Designing a nanobody against a Pedobacter cryoconitis isomerase

This site on a Pedobacter cryoconitis isomerase poses a mixed chemical problem: phenylalanine, leucine and isoleucine side chains lie among polar loops and charged groups. A binder has to cover the greasy surface without stranding polar atoms away from water.

The target sequence is: MQTIEESITQYGKAWSTKGLENIKMALKNCWTPVSTYVDTQNDMITGIDDLAAHINELHEQTPGNKLQQLSKVDHHHNSGRFSWEFTGPDGKKIPGMDFLEFNDQNQITSIVGFFGPFTDL

The starting nanobody is: QVQLVESGGGLVQPGGSLRLSCVDSRSVVLRLAMNWYRQAPGKERELVAALLINGSEEYADSVKGRFTISRDNAKNTVYLQMRDLKPEDTAVYYCNLDTLESEGGAPWGQGTQVTVSS

Predicted structure:
Amino acid sequence: MQTIEESITQYGKAWSTKGLENIKMALKNCWTPVSTYVDTQNDMITGIDDLAAHINELHEQTPGNKLQQLSKVDHHHNSGRFSWEFTGPDGKKIPGMDFLEFNDQNQITSIVGFFGPFTDL
Amino acid sequence: QVQLVESGGGLVQPGGSLRLSCVDSRSVVLRLAMNWYRQAPGKERELVAALLINGSEEYADSVKGRFTISRDNAKNTVYLQMRDLKPEDTAVYYCNLDTLESEGGAPWGQGTQVTVSS
Repeated sequence: MQTIEESITQYGKAWSTKGLENIKMALKNCWTPVSTYVDTQNDMITGIDDLAAHINELHEQTPGNKLQQLSKVDHHHNSGRFSWEFTGPDGKKIPGMDFLEFNDQNQITSIVGFFGPFTDL
Repeated sequence: QVQLVESGGGLVQPGGSLRLSCVDSRSVVLRLAMNWYRQAPGKERELVAALLINGSEEYADSVKGRFTISRDNAKNTVYLQMRDLKPEDTAVYYCNLDTLESEGGAPWGQGTQVTVSS
């Protein structure tokens, strides 16, 4: 059985893969038809096809981008979190973190993404 | 390429309210900041409000507590809600996106005129 860490690795691969059909294939390893994605910039996206289209559009707007996982996945009670860094075409770096939920088969059922550093007090 | 259209300006009495709109025709996926600027005659363009990538808001001291920046993703629209307007707020208001594609500045739109007459 695939671990949640392996599922997050496949999820990261989907964000690093070019081509709409290749992205869909990568997402099938970790996502479900009803899984949801939302972040600080985007309203909820449901399912593999719509998330793959979103990832593909990001690649088209930011050619040469790099998305790198920076932490292990902390998890408990079918919820988890991890940090990442996005590097744009001009080398600008944007930190972020994801909150996730996953089922008993370790498929990711939701991602809530947070872009940018934490706001200071 | 990014195309932003400002609207919602007009003539208003002191103490009045206006809500400005900025529509993004391209639906940029990654926005580093969404900004409102203003320019009064004979003055330089100044930053009025910004919505940063992490969701935090920044305001010029002259408008704090009176202006609110917000976004509606479904409509690809950024708003500037202006309350308690003063004659000093009279200017052309412009929106602008900081993106990874707009290094060196995006073209300014025509803006929307706000006139506060006493």

Numbering runs sequentially along each chain rather than following an antibody scheme. All structures here are computed, and every verdict on binding is a prediction rather than a measurement. Each candidate makes replacements in the template, meaning the best binder so far, and is compared with it.

Here's the takeaway for Val29 to Ile, Leu30 to Asp and Glu103 to Leu together: predicted binding deteriorates sharply, and no reliable pose emerges. In the template's CDR1, Val29 rests against the target's Glu57, Leu58 and Gln61, and Leu30 against its Phe86, Ile94 and Phe115. Glu103 in CDR3 has no steady contact. Burying a carboxylate at position 30 is the likeliest problem, though nothing is isolated.

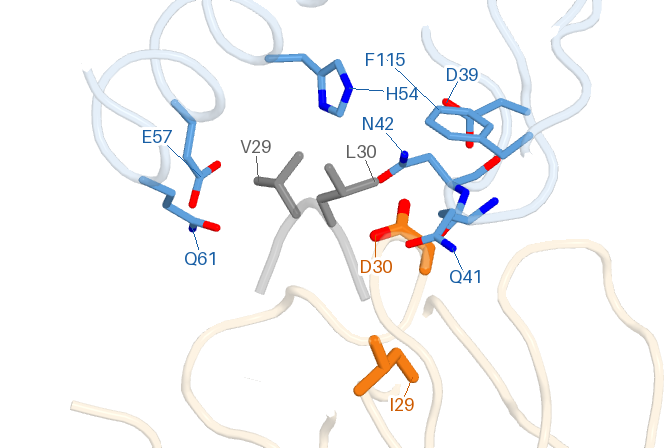
Val29 to Ile and Leu30 to Asp, overlaid on the template's pose, with old side chains gray, new ones orange and target residues, including Glu57, Gln61 and Phe115, blue. In every panel, a dashed line is a polar contact in that particular model; only those that persist from model to model count as bonds in the text.

Leu30 to Ser with Leu100 to Ile on the binder: predicted binding is far down against the template, with no dependable placement. Serine gives up most of leucine's greasy surface, while isoleucine reshapes a CDR3 side chain that lies against the target's Thr62, Phe86 and Lys92. Either could be responsible.

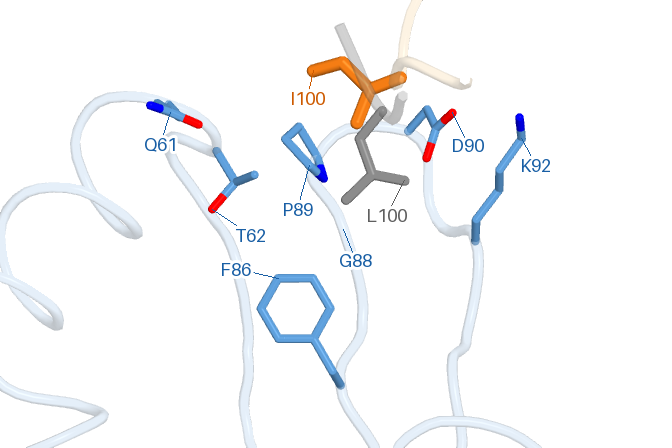
Leu100 to Ile, overlaid on the template's pose near the target's Thr62, Phe86 and Lys92.

In this binder, Arg31 to Leu greatly reduces predicted binding and leaves the pose uncertain. This CDR1 arginine hydrogen-bonds to the target's Gln41 through its own backbone, which leucine could also do, so the contacts don't explain the loss.

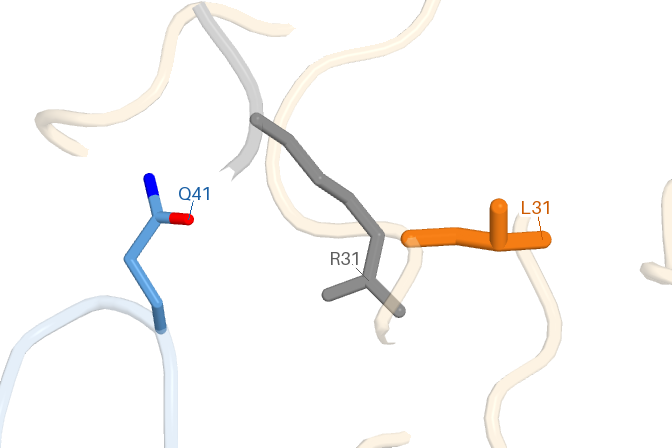
Arg31 to Leu, overlaid on the template's pose beside the target's Gln41.

Now, when it comes to Ala106 to Ser, predicted binding stays about where it was. Neither side chain makes steady target contact from this part of CDR3, and the template keeps alanine.

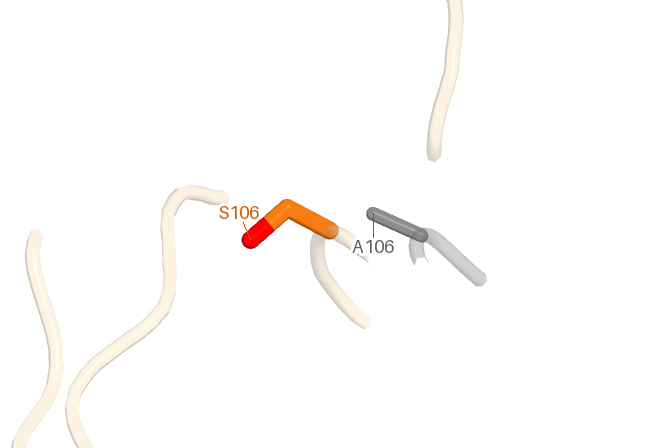
Ala106 to Ser, with no target residue close enough to draw.

The Leu100 to Asp variant, modelled with the target, is seemingly a much weaker binder and has no convincing pose. Aspartate probably pays to shed water while offering little to the target's Phe86, and the nearby target Lys92 apparently cannot compensate.

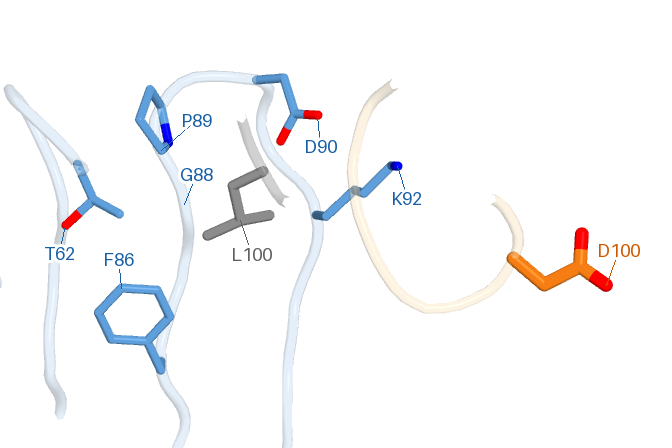
Leu100 to Asp, overlaid on the template's pose near the target's Phe86, Asp90 and Lys92.

For Val29 to Leu, Asn54 to Met and Leu100 to Lys, predicted binding deteriorates badly and the placement becomes unreliable. Asn54 in CDR2 touches the target's Gly116 and hydrogen-bonds to the backbone of its Pro117, a bond methionine cannot reproduce. Lysine also brings charge near the target's Lys92, so the blame can't be assigned.

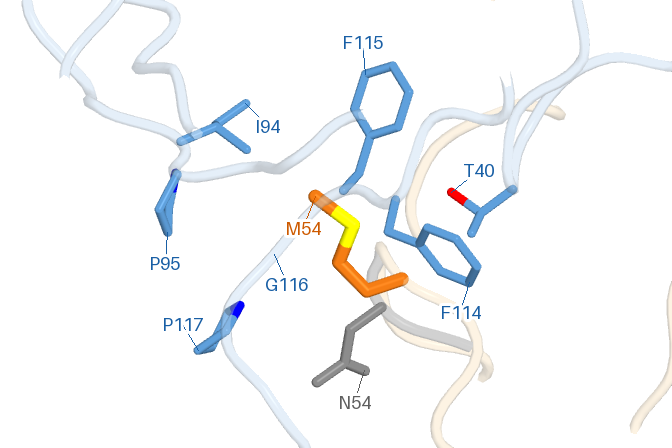
Asn54 to Met, overlaid on the template's pose near the target's Phe115, Gly116 and Pro117.

Val28 to Leu with Asn54 to Val: predicted binding is well down, without a trustworthy pose. The binder's Val28 only grazes the target's Gln61, so losing the Asn54 amide seems the likelier cause, although a change in CDR1 shape remains possible.

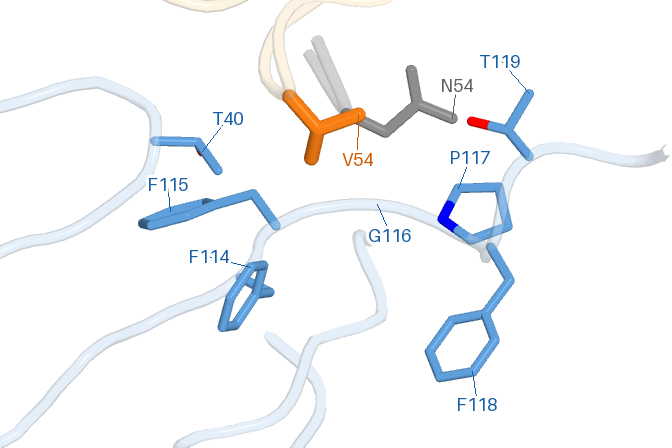
Asn54 to Val, overlaid on the template's pose near the target's Gly116, Pro117 and Thr119.

Combining Val29 to Ile, Leu100 to Phe and Glu103 to Lys boosts predicted binding, and this becomes the template. Ile29 keeps valine's contacts and adds the target's His54. Phe100 still meets the target's Thr62 and Phe86, and spreads onto its Gly88, Pro89, Asp90 and Ile94. Meanwhile, the binder's Leu30 and Leu32 ease off the target's Ile94, and Leu30 gains the target's Leu58. Lys103 makes no steady contact. Broader nonpolar coverage plausibly explains the gain, but no single replacement can claim it.

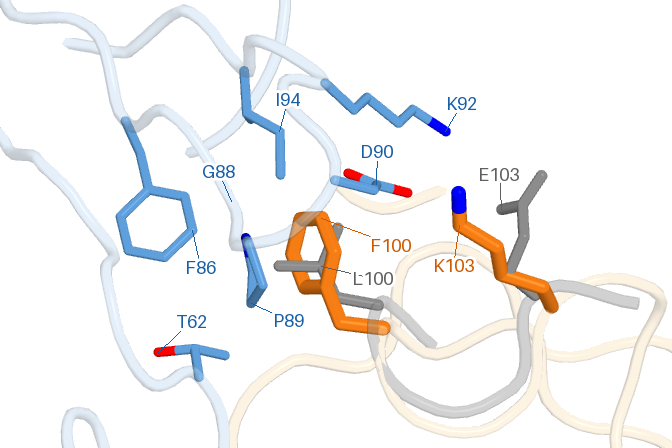
Leu100 to Phe and Glu103 to Lys, shown with the target's Phe86, Gly88, Pro89 and Ile94.

When it comes to Ser27 to Glu, predicted binding gets much worse and no clear pose survives. This CDR1 serine bonds through its backbone to the target's Gln61. Glutamate might crowd that spot or repel the target's Glu57, but the backbone contact doesn't settle it.

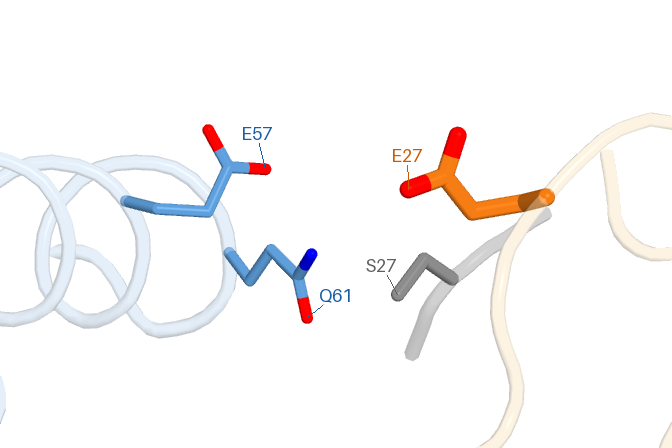
Ser27 to Glu, overlaid on the template's pose near the target's Glu57 and Gln61.

The modelled Leu30 to Glu variant looks a far weaker binder and cannot be placed reliably. Leucine sits against the target's Leu58, Phe86 and Phe115, none of which can satisfy a carboxylate. This lone replacement supports the suspicion that position 30 needs a hydrophobe.

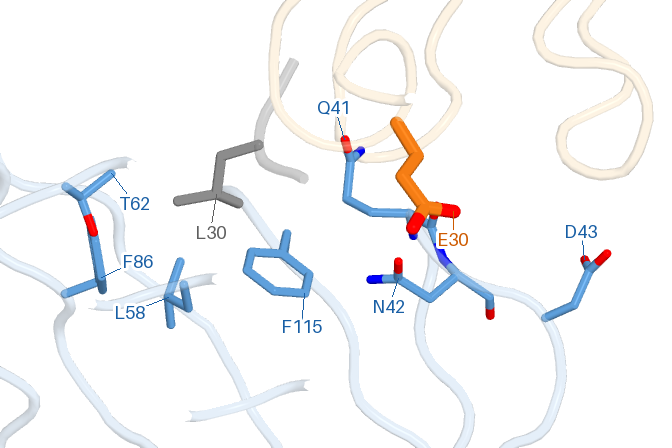
Leu30 to Glu, overlaid on the template's pose near the target's Leu58, Phe86 and Phe115.

Here's the takeaway for Leu32 to Phe: predicted binding deteriorates steeply, with the pose in doubt. This CDR1 leucine only brushes the target's Lys92 and Ile94. A rigid ring may not fit there, though such light contacts don't explain so large a loss.

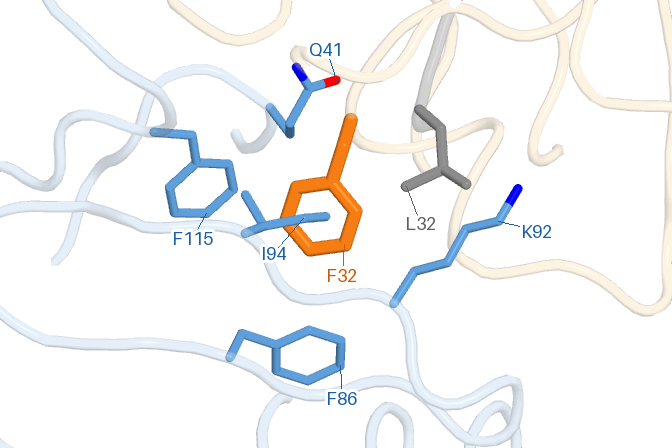
Leu32 to Phe near the target's Phe86, Lys92 and Ile94.

Arg31 to Gly on the binder: predicted binding is far down. In this template, the arginine side chain also bonds to the backbone of the target's Gln41. Glycine keeps only the bond from its own backbone, and the binder loses backbone bonds from Ser27 to the target's Gln61 and from Ile53 to the target's Thr40 and Gln41. Arginine may therefore help hold the surrounding loops in place.

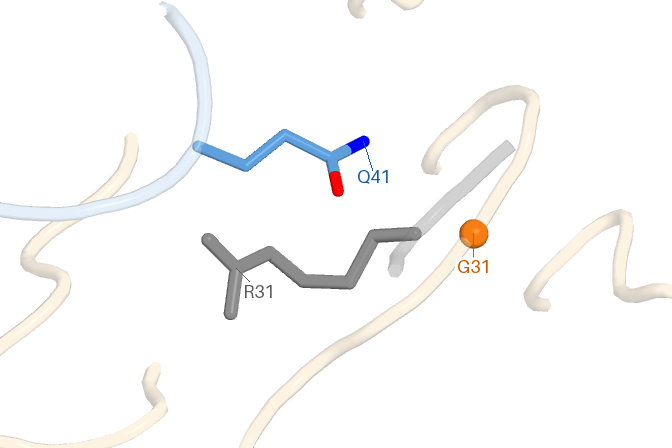
Arg31 to Gly beside the target's Gln41.

In this binder, Met34 to Gln improves predicted binding and is carried forward. Neither residue makes steady target contact, so the contacts offer no explanation. An indirect effect on CDR1 shape is only a guess.

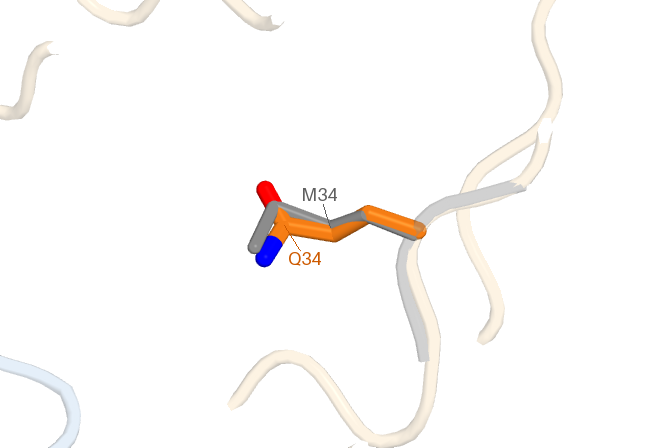
Met34 to Gln, with no target residue close enough to draw.

As for Phe100 to His, predicted binding gets far worse, and no credible pose is found. Phenylalanine covers the target's Thr62, Phe86, Ile94 and the turn around Pro89. Histidine is smaller and more polar, which suggests that an aromatic ring alone is not enough.

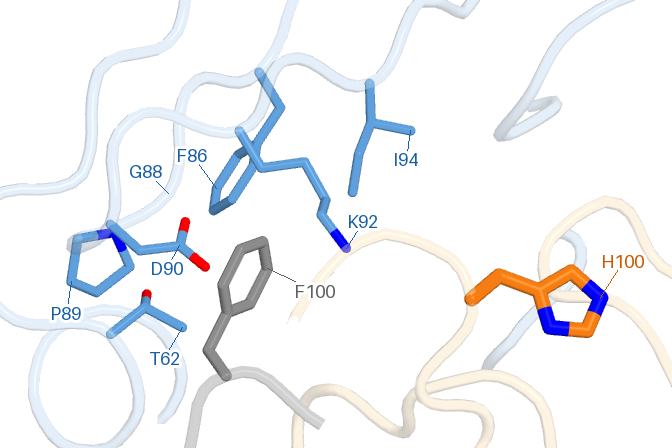
Phe100 to His, overlaid on the template's pose near the target's Phe86, Pro89 and Ile94.

The Arg31 to Glu model is seemingly a much weaker binder, with no settled placement. Arginine lies against the target's Gln41 and can donate a hydrogen bond to its backbone carbonyl. Charged glutamate cannot, and nor can the leucine or glycine side chains tried earlier, so that donor may matter.

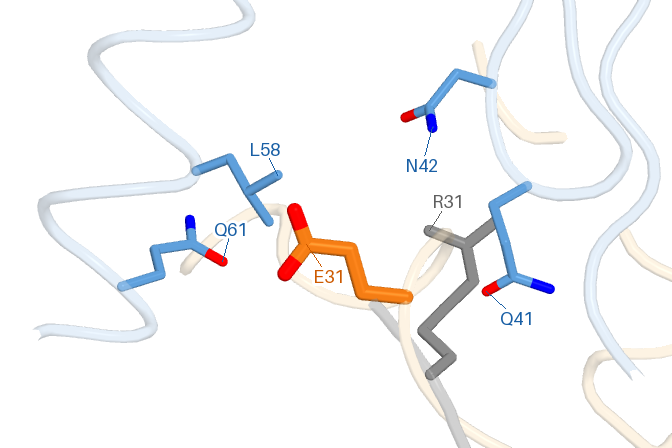
Arg31 to Glu, overlaid on the template's pose near the target's Gln41 and Asn42.

For Ser27 to Asp, Leu30 to Val and Asn54 to Asp, predicted binding deteriorates. Asp27 keeps the backbone bond to the target's Gln61, but the shorter Val30 loses the target's Phe86 and Phe115, and Asp54 loses the bond to its Pro117. The binder gains an Ile29 backbone bond to the target's Asn42 and a Glu101 contact with its Gln61, apparently too little to offset these losses.

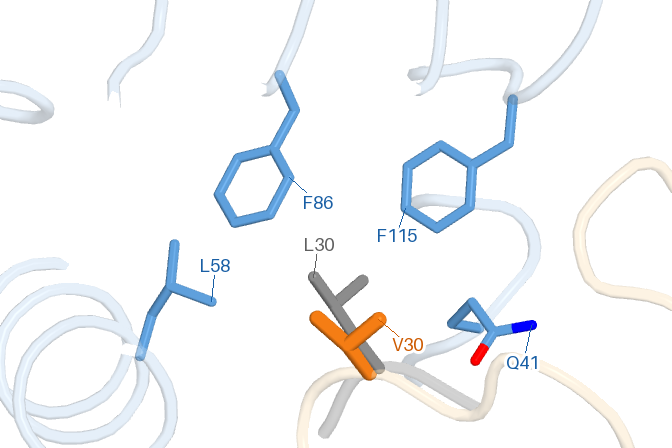
Leu30 to Val near the target's Leu58, Phe86 and Phe115.

Leu30 to Ile with Asp98 to Glu: predicted binding is up, and both enter the template. Ile30 retains leucine's contacts with the target's Leu58, Phe86 and Phe115, while position 98 in CDR3 has no steady contact before or after. The binder's Arg26 now meets the target's Gln61, the Ile29 backbone bonds to the target's Asn42, and framework Asn73 bonds to the target's Gln41 backbone. CDR1 may be seated better, though either replacement could be the cause.

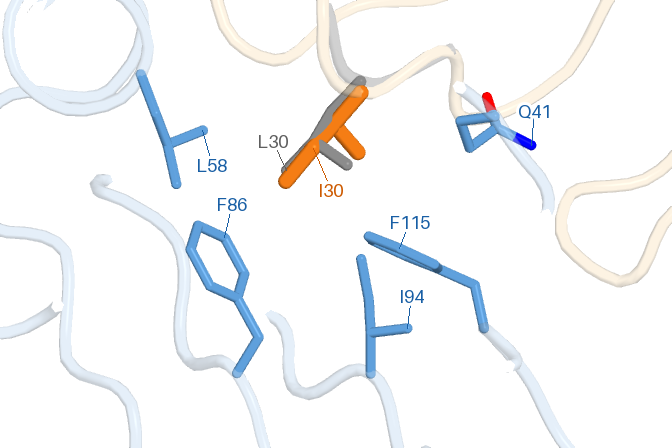
Leu30 to Ile near the target's Leu58, Phe86 and Phe115.

Together, Ile29 to Leu and Arg31 to Ser reduce predicted binding. Leu29 covers the same target helix but loses the backbone bond to the target's Asn42, and Ser31 keeps only its own backbone bond to the target's Gln41. The binder's Leu32 regains the target's Ile94, but Arg26 loses the target's Gln61 and Ile53 its bond to the target's Gln41. This fits a supporting role for Arg31 without isolating it.

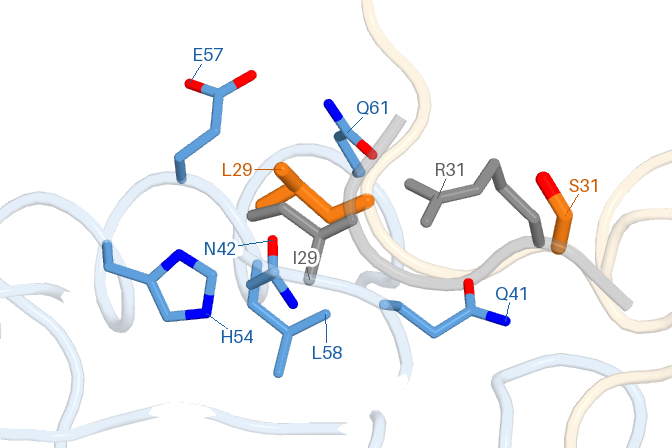
Ile29 to Leu and Arg31 to Ser near the target's Gln41, Asn42, Leu58 and Gln61.

The best design overall carries Val29 to Ile, Leu30 to Ile, Met34 to Gln, Asp98 to Glu, Leu100 to Phe and Glu103 to Lys. It is predicted to bind far better than the start, with a confidently modelled interface.

Its sequence is: QVQLVESGGGLVQPGGSLRLSCVDSRSVIIRLAQNWYRQAPGKERELVAALLINGSEEYADSVKGRFTISRDNAKNTVYLQMRDLKPEDTAVYYCNLETFESKGGAPWGQGTQVTVSS

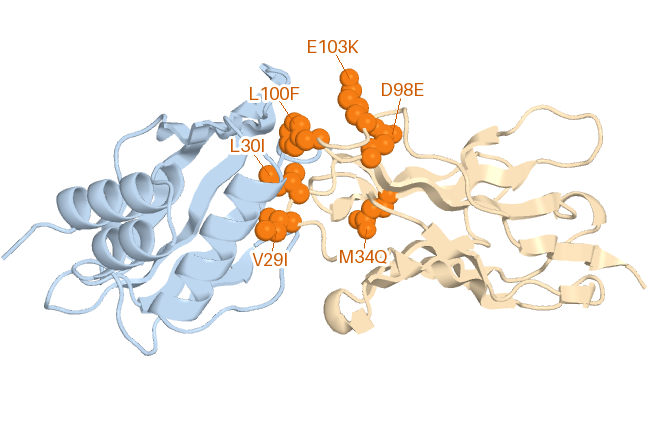
The whole final complex, with the target pale blue, the binder pale orange and side chains that differ from the start as orange spheres.

For this target, the predictions favor a hydrophobic center on the binder: Ile29 along the target's helix from His54 to Gln61, isoleucine or leucine at 30 against its Leu58, Phe86 and Phe115, Ile53 against its Ile94 and Phe115, and Phe100 reaching from its Phe86 to the Pro89 turn. Around that center they favor hydrogen bonds, with the binder's Ser27 at the target's Gln61, Arg31 at its Gln41, Asn54 at its Pro117 and Thr119, and Asn73 at its Gln41 and Asp43. The binder's Gln34 is favored too, for reasons the contacts don't reveal.

The predictions argue against charged or polar side chains at binder positions 30 and 100, phenylalanine at 32, glutamate at 27 and giving up Arg31. Shortening residue 30 and replacing Asn54 also look unfavorable, though both were tried only alongside other replacements.